Q: How does a binder grip a surface where charged side chains sit among alanines, prolines and aromatic rings? That is the problem posed by this site on a response regulatory domain-containing protein from Alphaproteobacteria. The binder is an antibody Fv.

Target: MNRRSPLADKRILVVEDEYFIARDLERMLRAADAIVVGPVATLEQGLTLAETQPIDAAVLDVNLAGERAFEIADRLSARDVPWTFLTGYDEWALPAAYRSASIVAKPFQADRIIRAIHALMPDKGRA

Starting binder: VH: QVQLVQSGAEVKKPGASVKVSCKAFGYTFTSFLIHWVRQAPGQGLEWVGWINPNNGDTNYAQKFQGRVTMTRDTSISTAYMELSRLRSDDTAVYYCARSMYAPHFLTIWGQGTMVTVSS VL: DIQMTQSPSSVSASVGDRVTIACRASESVERYVNWYQQRPGKAPQLLIYAASNLFSGVPSRFSGSGSGTDFTLTINSLQPEDFATYYCQQINSSPLTFGGGTKLEIK

Predicted complex (target, then binder):
């Protein structure tokens, strides 16, 4: 029995404009004992949280109500905060600058998103 | 106190190899890429490549393909760059720098390692 | 390979001046250009990321702009500590090429 979830006490930013997806993400993360920052639905709200809040990792929808999450990703990367994209377009390319980025395809199961986020934060460089 | 600390200066003959180390402190080594950038005396910056310390994947500038090898030892949080078949025009300061996996913002730099190649 | 052409190669200016440094990419790099400052004898330090974003701790007199192929770094009200060499770097595609540098000298 795993008494300590892999994301316990980790602060996870969620930027996602689709209500049911955001709700599902929040539920999945809370079931893994994470602290959810957000969810927020807009580029502006996401940028504010990415700049001002203590965040251990982030989950970013690529397409935020006709805007793109790339500016949020850049802010997080400049702060050395890991993140993953959520995308419904597995085959279409992100801008080349994000070729090495973590991606989770929609639809996803709880275990997939939790593993993806956990992989972003390996414990003390242990391989 | 995040930092990258590099090995000391090297003097080599043409045709030899050099291996420069870059030890990471104060952060999770495998969560960031390590880039190598060199600078010949009085010249500009030249990107050599990067290594992903988590899985060992590398990306080299074509100019160095076949002569450069980047490796890491995660147990001591250290990245390495080895350059073989040295020529006098490989004389440079070699920097390591780190970025997130994407985008490649080089936010922290090592102090540099002078490599001198002379007959 | 994407070439980054930086101009001028050097500039002399006085404290308080406004200085603009240009960088041109040989093909579109969208907004994926960084700017670095290198003081004599020191490693480079990140100033601007993704064309226009000020890196943490960098004074607000520094600013960046541009997209596509044409980019600028501007220093408003030059200070003595700004005497350095400045480099642009594209990070849109490998190899992650630097410009040739601009040496900023104080008159």
């Amino acid at each position: 029995m795993n008494r300590r979830s892999p994301l316990a006490d980790k602060r996870i930013l969620v930027v996602e404009d689709e209500y049911f997806i955001a709700r599902d993400l929040e539920r999945m993360l809370r079931a893994a004992d994470a602290i959810v920052v957000g969810p927020v639905a807009t580029l502006e709200q996401g940028l504010t949280l990415a700049e001002t809040q203590p965040i251990d990792a982030a989950v970013l929808d690529v397409n935020l109500a006709g805007e793109r999450a790339f500016e949020i990703a850049d802010r997080l990367s400049a702060r050395d905060v890991p993140w993953t994209f959520l995308t419904g377009y597995d085959e279409w390319a992100l801008p080349a600058a994000y070729r090495s980025a973590s991606i989770v395809a929609k639809p996803f199961q709880a275990d997939r998103i939790i593993r993806a986020i956990h992989a972003l934060m390996p414990d003390k460089g242990r391989a | 106190q995040v930092q990258l600390v590099q090995s000391g200066a090297e003097v080599k003959k043409p045709g030899a190899s050099v291996k420069v180390s870059c030890k990471a402190f104060g952060y999770t080594f495998t969560s960031f890429l390590i880039h190598w950038v060199r600078q010949a005396p009085g010249q500009g910056l030249e990107w050599v490549g990067w290594i992903n310390p988590n899985n060992g994947d590398t990306n080299y500038a074509q100019k160095f393909q076949g002569r450069v090898t980047m490796t890491r030892d995660t147990s001591i949080s250290t990245a390495y760059m080895e350059l073989s078949r040295l020529r006098s025009d490989d004389t440079a300061v070699y920097y390591c720098a780190r970025s997130m996996y994407a985008p490649h913002f080089l936010t922290i730099w090592g102090q540099g390692t002078m490599v001198t190649v002379s007959s | 390979d994407i070439q980054m052409t930086q101009s001028p190669s050097s500039v002399s200016a006085s404290v308080g001046d406004r200085v603009t440094i240009a960088c041109r990419a040989s093909e579109s790099v969208e907004r994926y250009v960084n700017w670095y400052q290198q003081r004599p004898g020191k490693a480079p330090q990140l100033l601007i990321y993704a064309a226009s974003n000020l890196f943490s701790g960098v004074p607000s007199r520094f600013s960046g702009s541009g997209s596509g192929t044409d980019f600028t770094l501007t220093i408003n009200s030059l200070q003595p500590e700004d005497f350095a060499t400045y480099y642009c770097q594209q990070i849109n595609s490998s190899p992650l090429t630097f410009g040739g540098g601009t040496k900023l000298e104080i008159k």

A: It has to cover nonpolar surface while offering partners to the polar groups it takes out of water. Every structure and binding outcome here is computed, not measured.

Numbering runs sequentially along each chain, with H: and L: marking the binder's heavy and light chains; target residues have no prefix. At the start, CDR-H3 lies between a helix bearing D74, S77 and A78 and a loop bearing Y98, flanked by CDR-H1 and the light chain.

Q: The first round is H:T28E/H:T107I. H:T28, in CDR-H1, rests on P122, while H:T107, in CDR-H3, grazes A78 and D80. Is complex formation favoured or disfavoured?

A: Disfavoured, by prediction, so the parent sequence stays. H:E28 only brushes P122, and H:I107 has no lasting contact. The binder shifts, breaking the salt bridge from H:R98 to D80 and bringing H:Y101 against D80, V81 and P82. Glutamate may suit a proline ring poorly, but either mutation could be responsible.

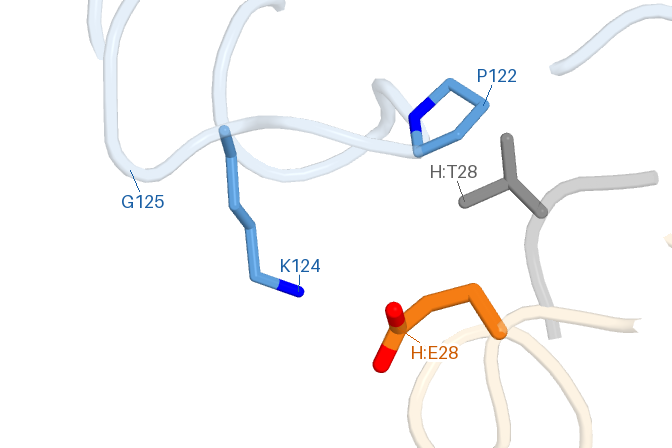
H:T28E near P122, K124 and G125, with the old side chain gray, the new one orange and target residues blue. These views use one predicted model apiece and draw its polar contacts as dashes; a bond that most other predictions lack is treated as absent in the text.

Q: H:F32 lies against D80, H:M100 against S77, D80 and P82, and H:P103 against Y98, with H:T107 at the margin. Is H:F32N/H:M100R/H:P103V/H:T107H an upgrade?

A: No, a large predicted downgrade. No reliable bound arrangement emerges, so there are no new contacts to read. Replacing several nonpolar side chains at once may disrupt too much packing.

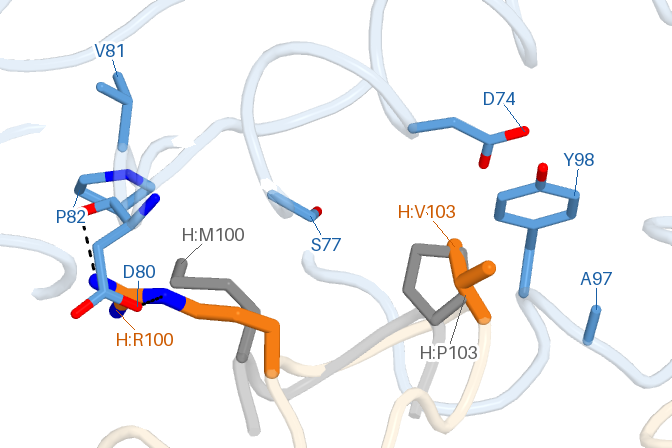
H:M100R and H:P103V, with S77, D80, P82 and Y98.

Q: Besides H:P103 on Y98, L:Y32 in CDR-L1 covers A97 and Y98. L:N92 skims A96 and A97, and L:E30 has no regular partner. Does the H:P103G/L:E30R/L:Y32V/L:N92I variant hold on more tightly?

A: Seemingly not; its modelled grip loosens greatly, and its placement is uncertain. Glycine and valine remove rings that meet Y98, which plausibly costs packing, although no single mutation can be blamed.

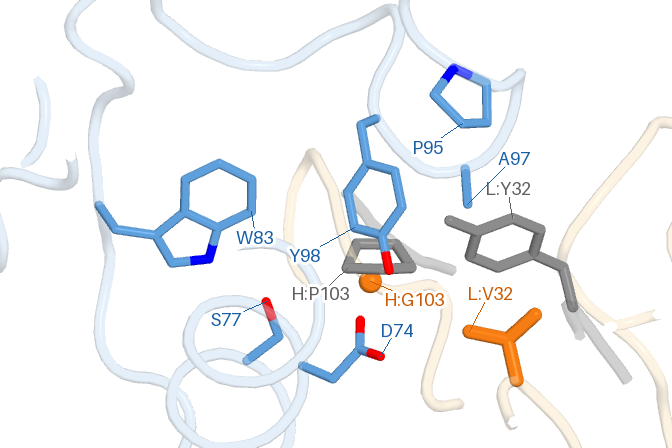
H:P103G and L:Y32V, with P95, A97 and Y98.

Q: H:F105 lies along the helix at D74, S77 and A78, close to where H:P103 meets Y98. If H:P103V/H:F105D went into the binder, would the complex be more or less stable?

A: Far less stable, the prediction says, with no dependable binding geometry. Aspartate would replace a broad nonpolar face with a negative charge near D74, a likely penalty on top of losing the proline.

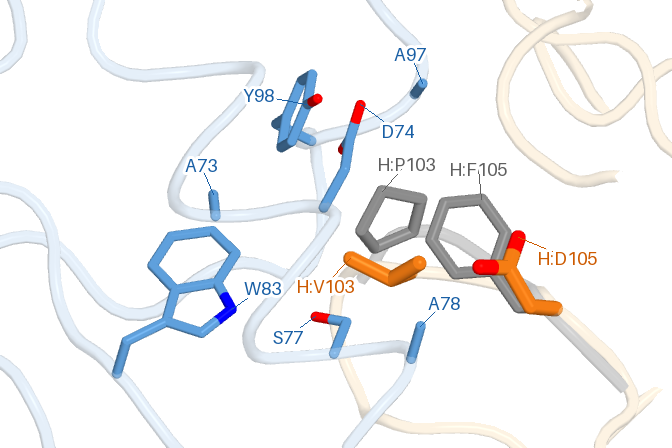
H:P103V/H:F105D overlaid on the parent sequence's pose, with D74, S77, A78 and Y98.

Q: H:F32 touches D80, and L:R31 in CDR-L1 forms a salt bridge with D74. Does H:F32R/L:R31K help or hurt?

A: It hurts predicted binding badly. H:R32 does pair with D80, but the binder moves, H:R98 loses its own bridge there, and H:M100 leaves D80 and P82. L:K31 keeps no steady contact, perhaps because lysine lacks arginine's reach and broad charged tip. The gains, including H:L33 on S100 and H:Y101 on D80 and V81, apparently fail to cover the losses.

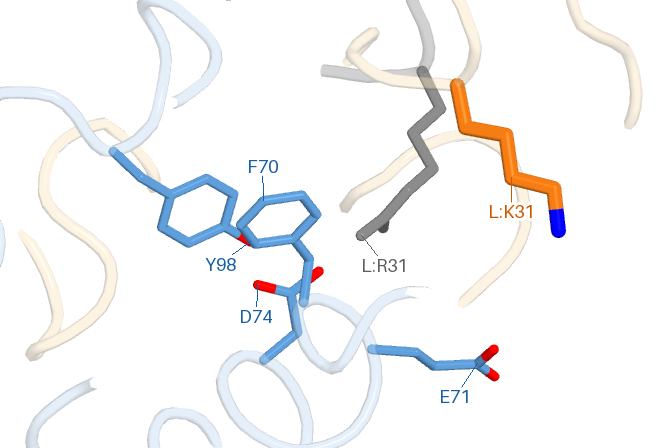
L:R31K, with F70, E71, D74 and Y98.

Q: The next round changes only H:R98, which bridges to D80 from the base of CDR-H3. Is complex formation favoured or disfavoured by H:R98K?

A: Neither; predicted formation is about the same, and the parent sequence is kept. Lysine does not hold D80. As the binder shifts, H:T28 leaves P122, H:F32 leaves D80 and H:M100 leaves S77, while H:L33 finds S100 and H:Y101 finds D80 and V81. Here the new packing may compensate, suggesting that this salt bridge is dispensable.

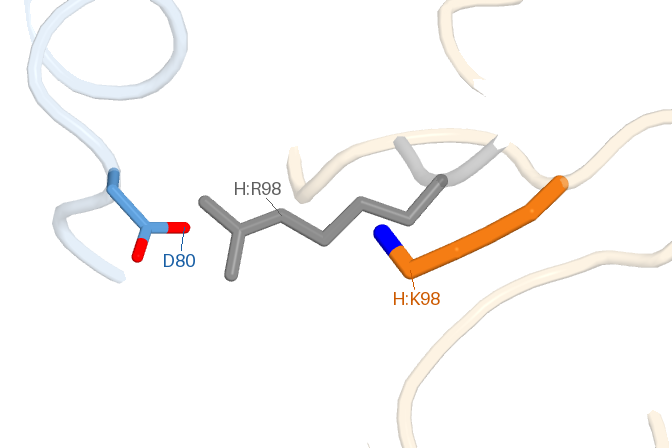
H:R98K, with D80.

Q: Is H:P103D alone, replacing the CDR-H3 proline that sits against Y98, an upgrade?

A: No, it is computed to be a severe downgrade, and the binder cannot be placed with confidence. This time the effect belongs to one position. Proline probably both shapes the loop and supplies a nonpolar surface for Y98, whereas aspartate frees the backbone and brings a like charge near D74.

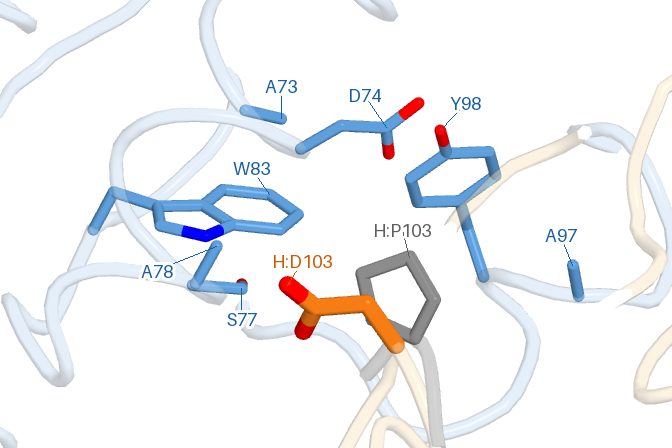
H:P103D overlaid on the parent sequence's pose, with D74, S77, W83 and Y98.

Q: H:P103A/H:F105M keeps both the Y98 contact position and the helix contact position nonpolar. Does this variant hold on more tightly?

A: Seemingly not; its predicted grip is much looser, again without a trustworthy bound structure. Nonpolar character alone appears insufficient. The shape of the proline ring, the phenyl ring or both probably matters.

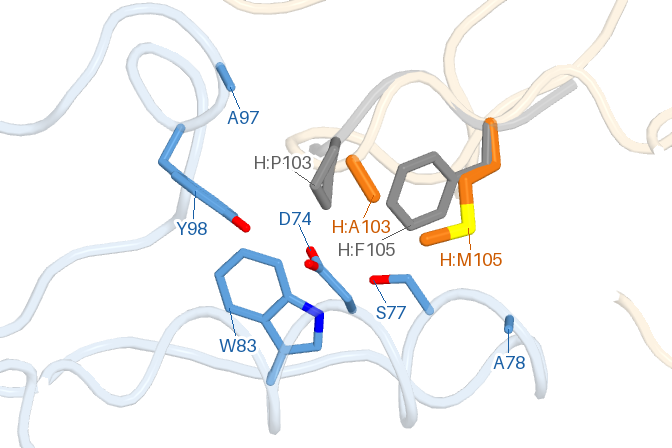
H:P103A/H:F105M, with D74, S77, A78 and Y98.

Q: H:A102 nestles against Y98 and A101 and makes a backbone hydrogen bond to S77. H:I34 and H:D57 have no steady target contact, and L:F55 grazes A78. With H:I34F/H:D57V/H:A102G/L:F55Y, would the complex be more or less stable?

A: Less stable, as modelled. H:G102 loses the hydrogen bond and only skims S77, W83 and A97, while contacts at the other mutated positions are unchanged. Alanine's methyl group may help seat the loop, though indirect effects from the other mutations remain possible.

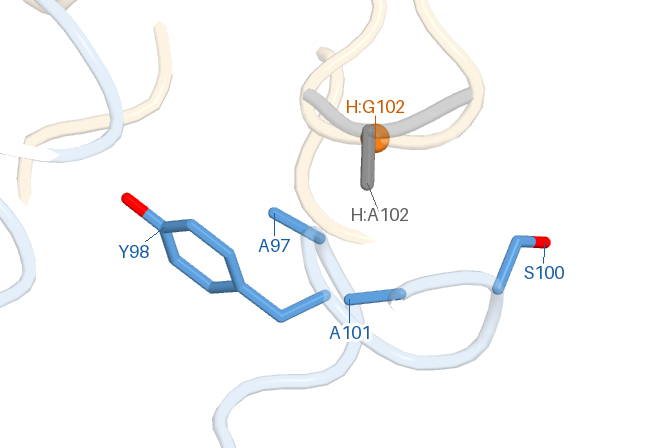
H:A102G, with A97, Y98, S100 and A101.

Q: H:T28 rests on P122 and H:T30 brushes it, while H:A102 and H:P103 both meet Y98. Does H:T28F/H:T30A/H:A102R/H:P103E help or hurt?

A: It is expected to hurt greatly, and no convincing pose results. Long charged side chains probably fit poorly where alanine and proline sit, but their effects cannot be separated from the CDR-H1 changes.

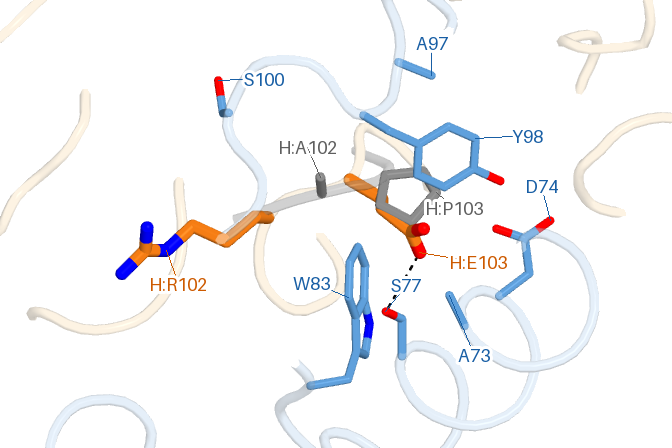
H:A102R and H:P103E, with D74, S77, W83 and Y98.

Q: H:Y101 lightly touches S100, and L:R31 pairs with D74. Is complex formation favoured or disfavoured by H:Y101W/L:R31D?

A: Disfavoured in the prediction, so the parent sequence is still the original. H:W101 merely grazes S100 and L120, and L:D31 loses the salt bridge. New contacts appear elsewhere, including a hydrogen bond from H:T28 to the D123 backbone and L:Y49 against R75, but the charge reversal near D74 likely outweighs them.

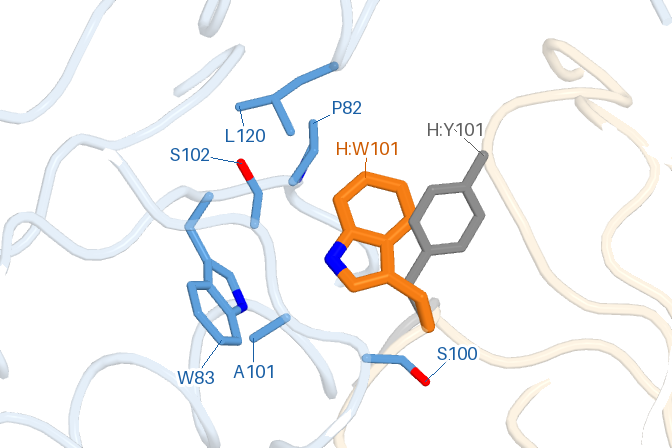
H:Y101W, with W83, S100 and L120.

Q: H:L33 in CDR-H1 has no consistent partner, and H:M100 lies across S77, D80 and P82. Is H:L33F/H:M100R an upgrade?

A: Yes, a predicted upgrade, and it becomes the parent sequence. H:F33 reaches S100, while H:R100 keeps methionine's packing with no salt bridge evident. Nearby, H:Y101 now settles against W83 and S100 and hydrogen-bonds to the W83 backbone. The phenyl ring may fill a gap while arginine's long stem stands in for methionine, but the credit belongs to the pair.

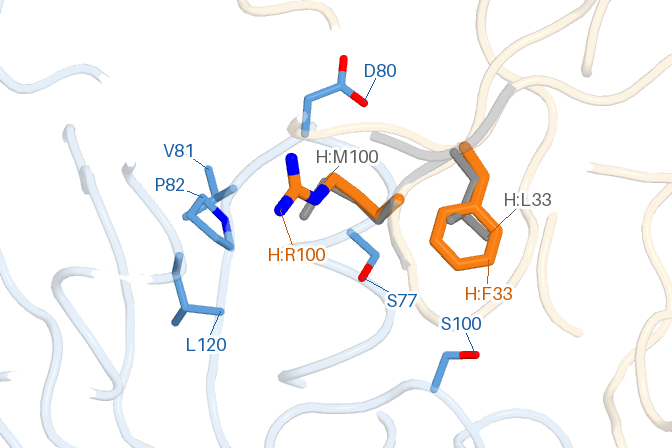
H:L33F/H:M100R, with S77, D80, P82 and S100.

Q: H:Y101 now has that hydrogen bond and touches W83, S100, A101 and L120. Does the H:Y101P variant hold on more tightly?

A: Seemingly yes; its predicted grip tightens, and the mutation is carried forward. Yet H:P101 retains only the packing against S100, so the contacts do not explain the gain. One possibility is that proline stiffens CDR-H3 in a shape suited to binding.

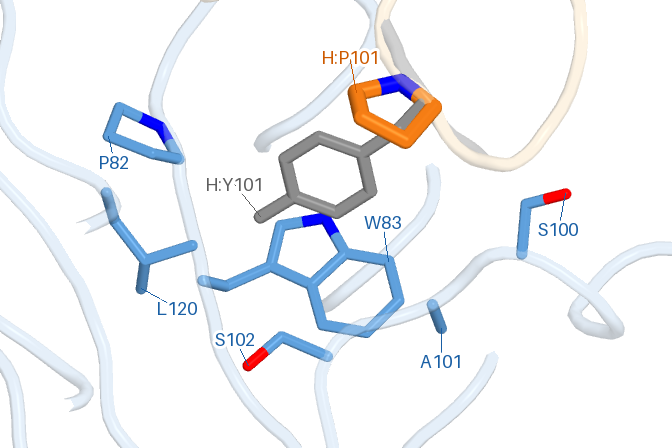
H:Y101P, with W83, S100, A101 and L120.

Q: H:F32 still lies against D80, L:F55 grazes A78, and L:S94 and L:P95 in CDR-L3 make no lasting contact. If H:F32Y/L:F55Y/L:S94A/L:P95S went in, would the complex be more or less stable?

A: More stable, by prediction, making this the parent sequence. H:Y32 keeps the packing and adds a hydrogen bond to D80. L:Y55 still grazes A78, L:A94 brushes R99, and L:S95 has no steady partner. Elsewhere, L:N92 hydrogen-bonds to the backbone of A96 and A97 and L:E30 meets the target's P95, while H:R100 leaves D80 and H:P101 leaves S100. A tyrosine hydroxyl suits a carboxylate, and CDR-L3 may also settle better, but neither effect is isolated.

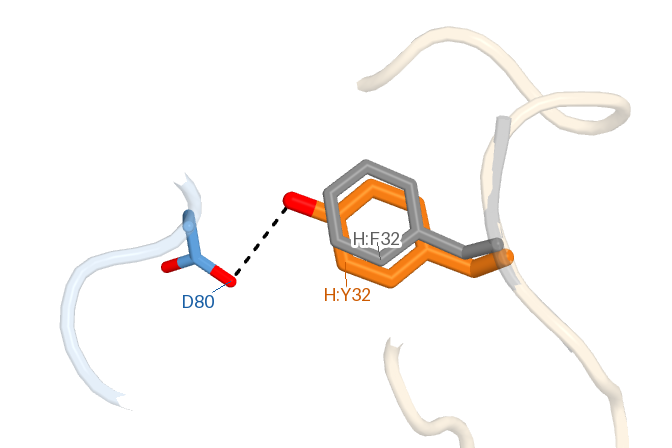
H:F32Y, with D80.

Q: Which design comes out best overall?

A: That one, which is predicted to bind far better than the start. It carries H:F32Y/H:L33F/H:M100R/H:Y101P/L:F55Y/L:S94A/L:P95S, and its interface is modelled with confidence.

Final binder: VH: QVQLVQSGAEVKKPGASVKVSCKAFGYTFTSYFIHWVRQAPGQGLEWVGWINPNNGDTNYAQKFQGRVTMTRDTSISTAYMELSRLRSDDTAVYYCARSRPAPHFLTIWGQGTMVTVSS VL: DIQMTQSPSSVSASVGDRVTIACRASESVERYVNWYQQRPGKAPQLLIYAASNLYSGVPSRFSGSGSGTDFTLTINSLQPEDFATYYCQQINSASLTFGGGTKLEIK

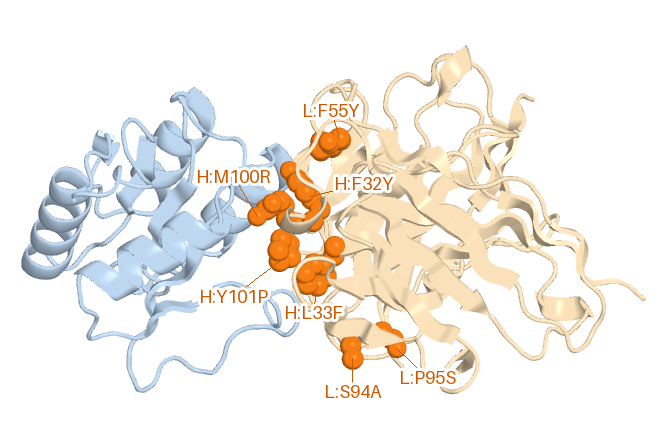
The whole final complex, with the target pale blue, the binder pale orange and side chains that differ from the start as orange spheres.

Q: What does this target want from a binder?

A: The predictions favour a compact, nonpolar CDR-H3 core: alanine at H:102 with its backbone bonded to S77, proline at H:103 against Y98, and probably an aromatic ring at H:105 along the helix. The light chain supports it with tyrosine at L:32 on Y98, tyrosine at L:49 on the helix, arginine at L:31 for D74, and asparagine at L:92 for the target loop's backbone.

Around that core, they favour proline at H:101, phenylalanine at H:33 together with arginine at H:100, and, as part of a combined change, tyrosine at H:32 for D80. H:R98 also pairs with D80, though lysine is tolerated there.

They argue against acidic side chains near D74, against glycine or a bulky charged residue at H:102, and above all against replacing H:P103. Much of that evidence comes from combined mutations, but every variant lacking that proline is predicted to bind far worse.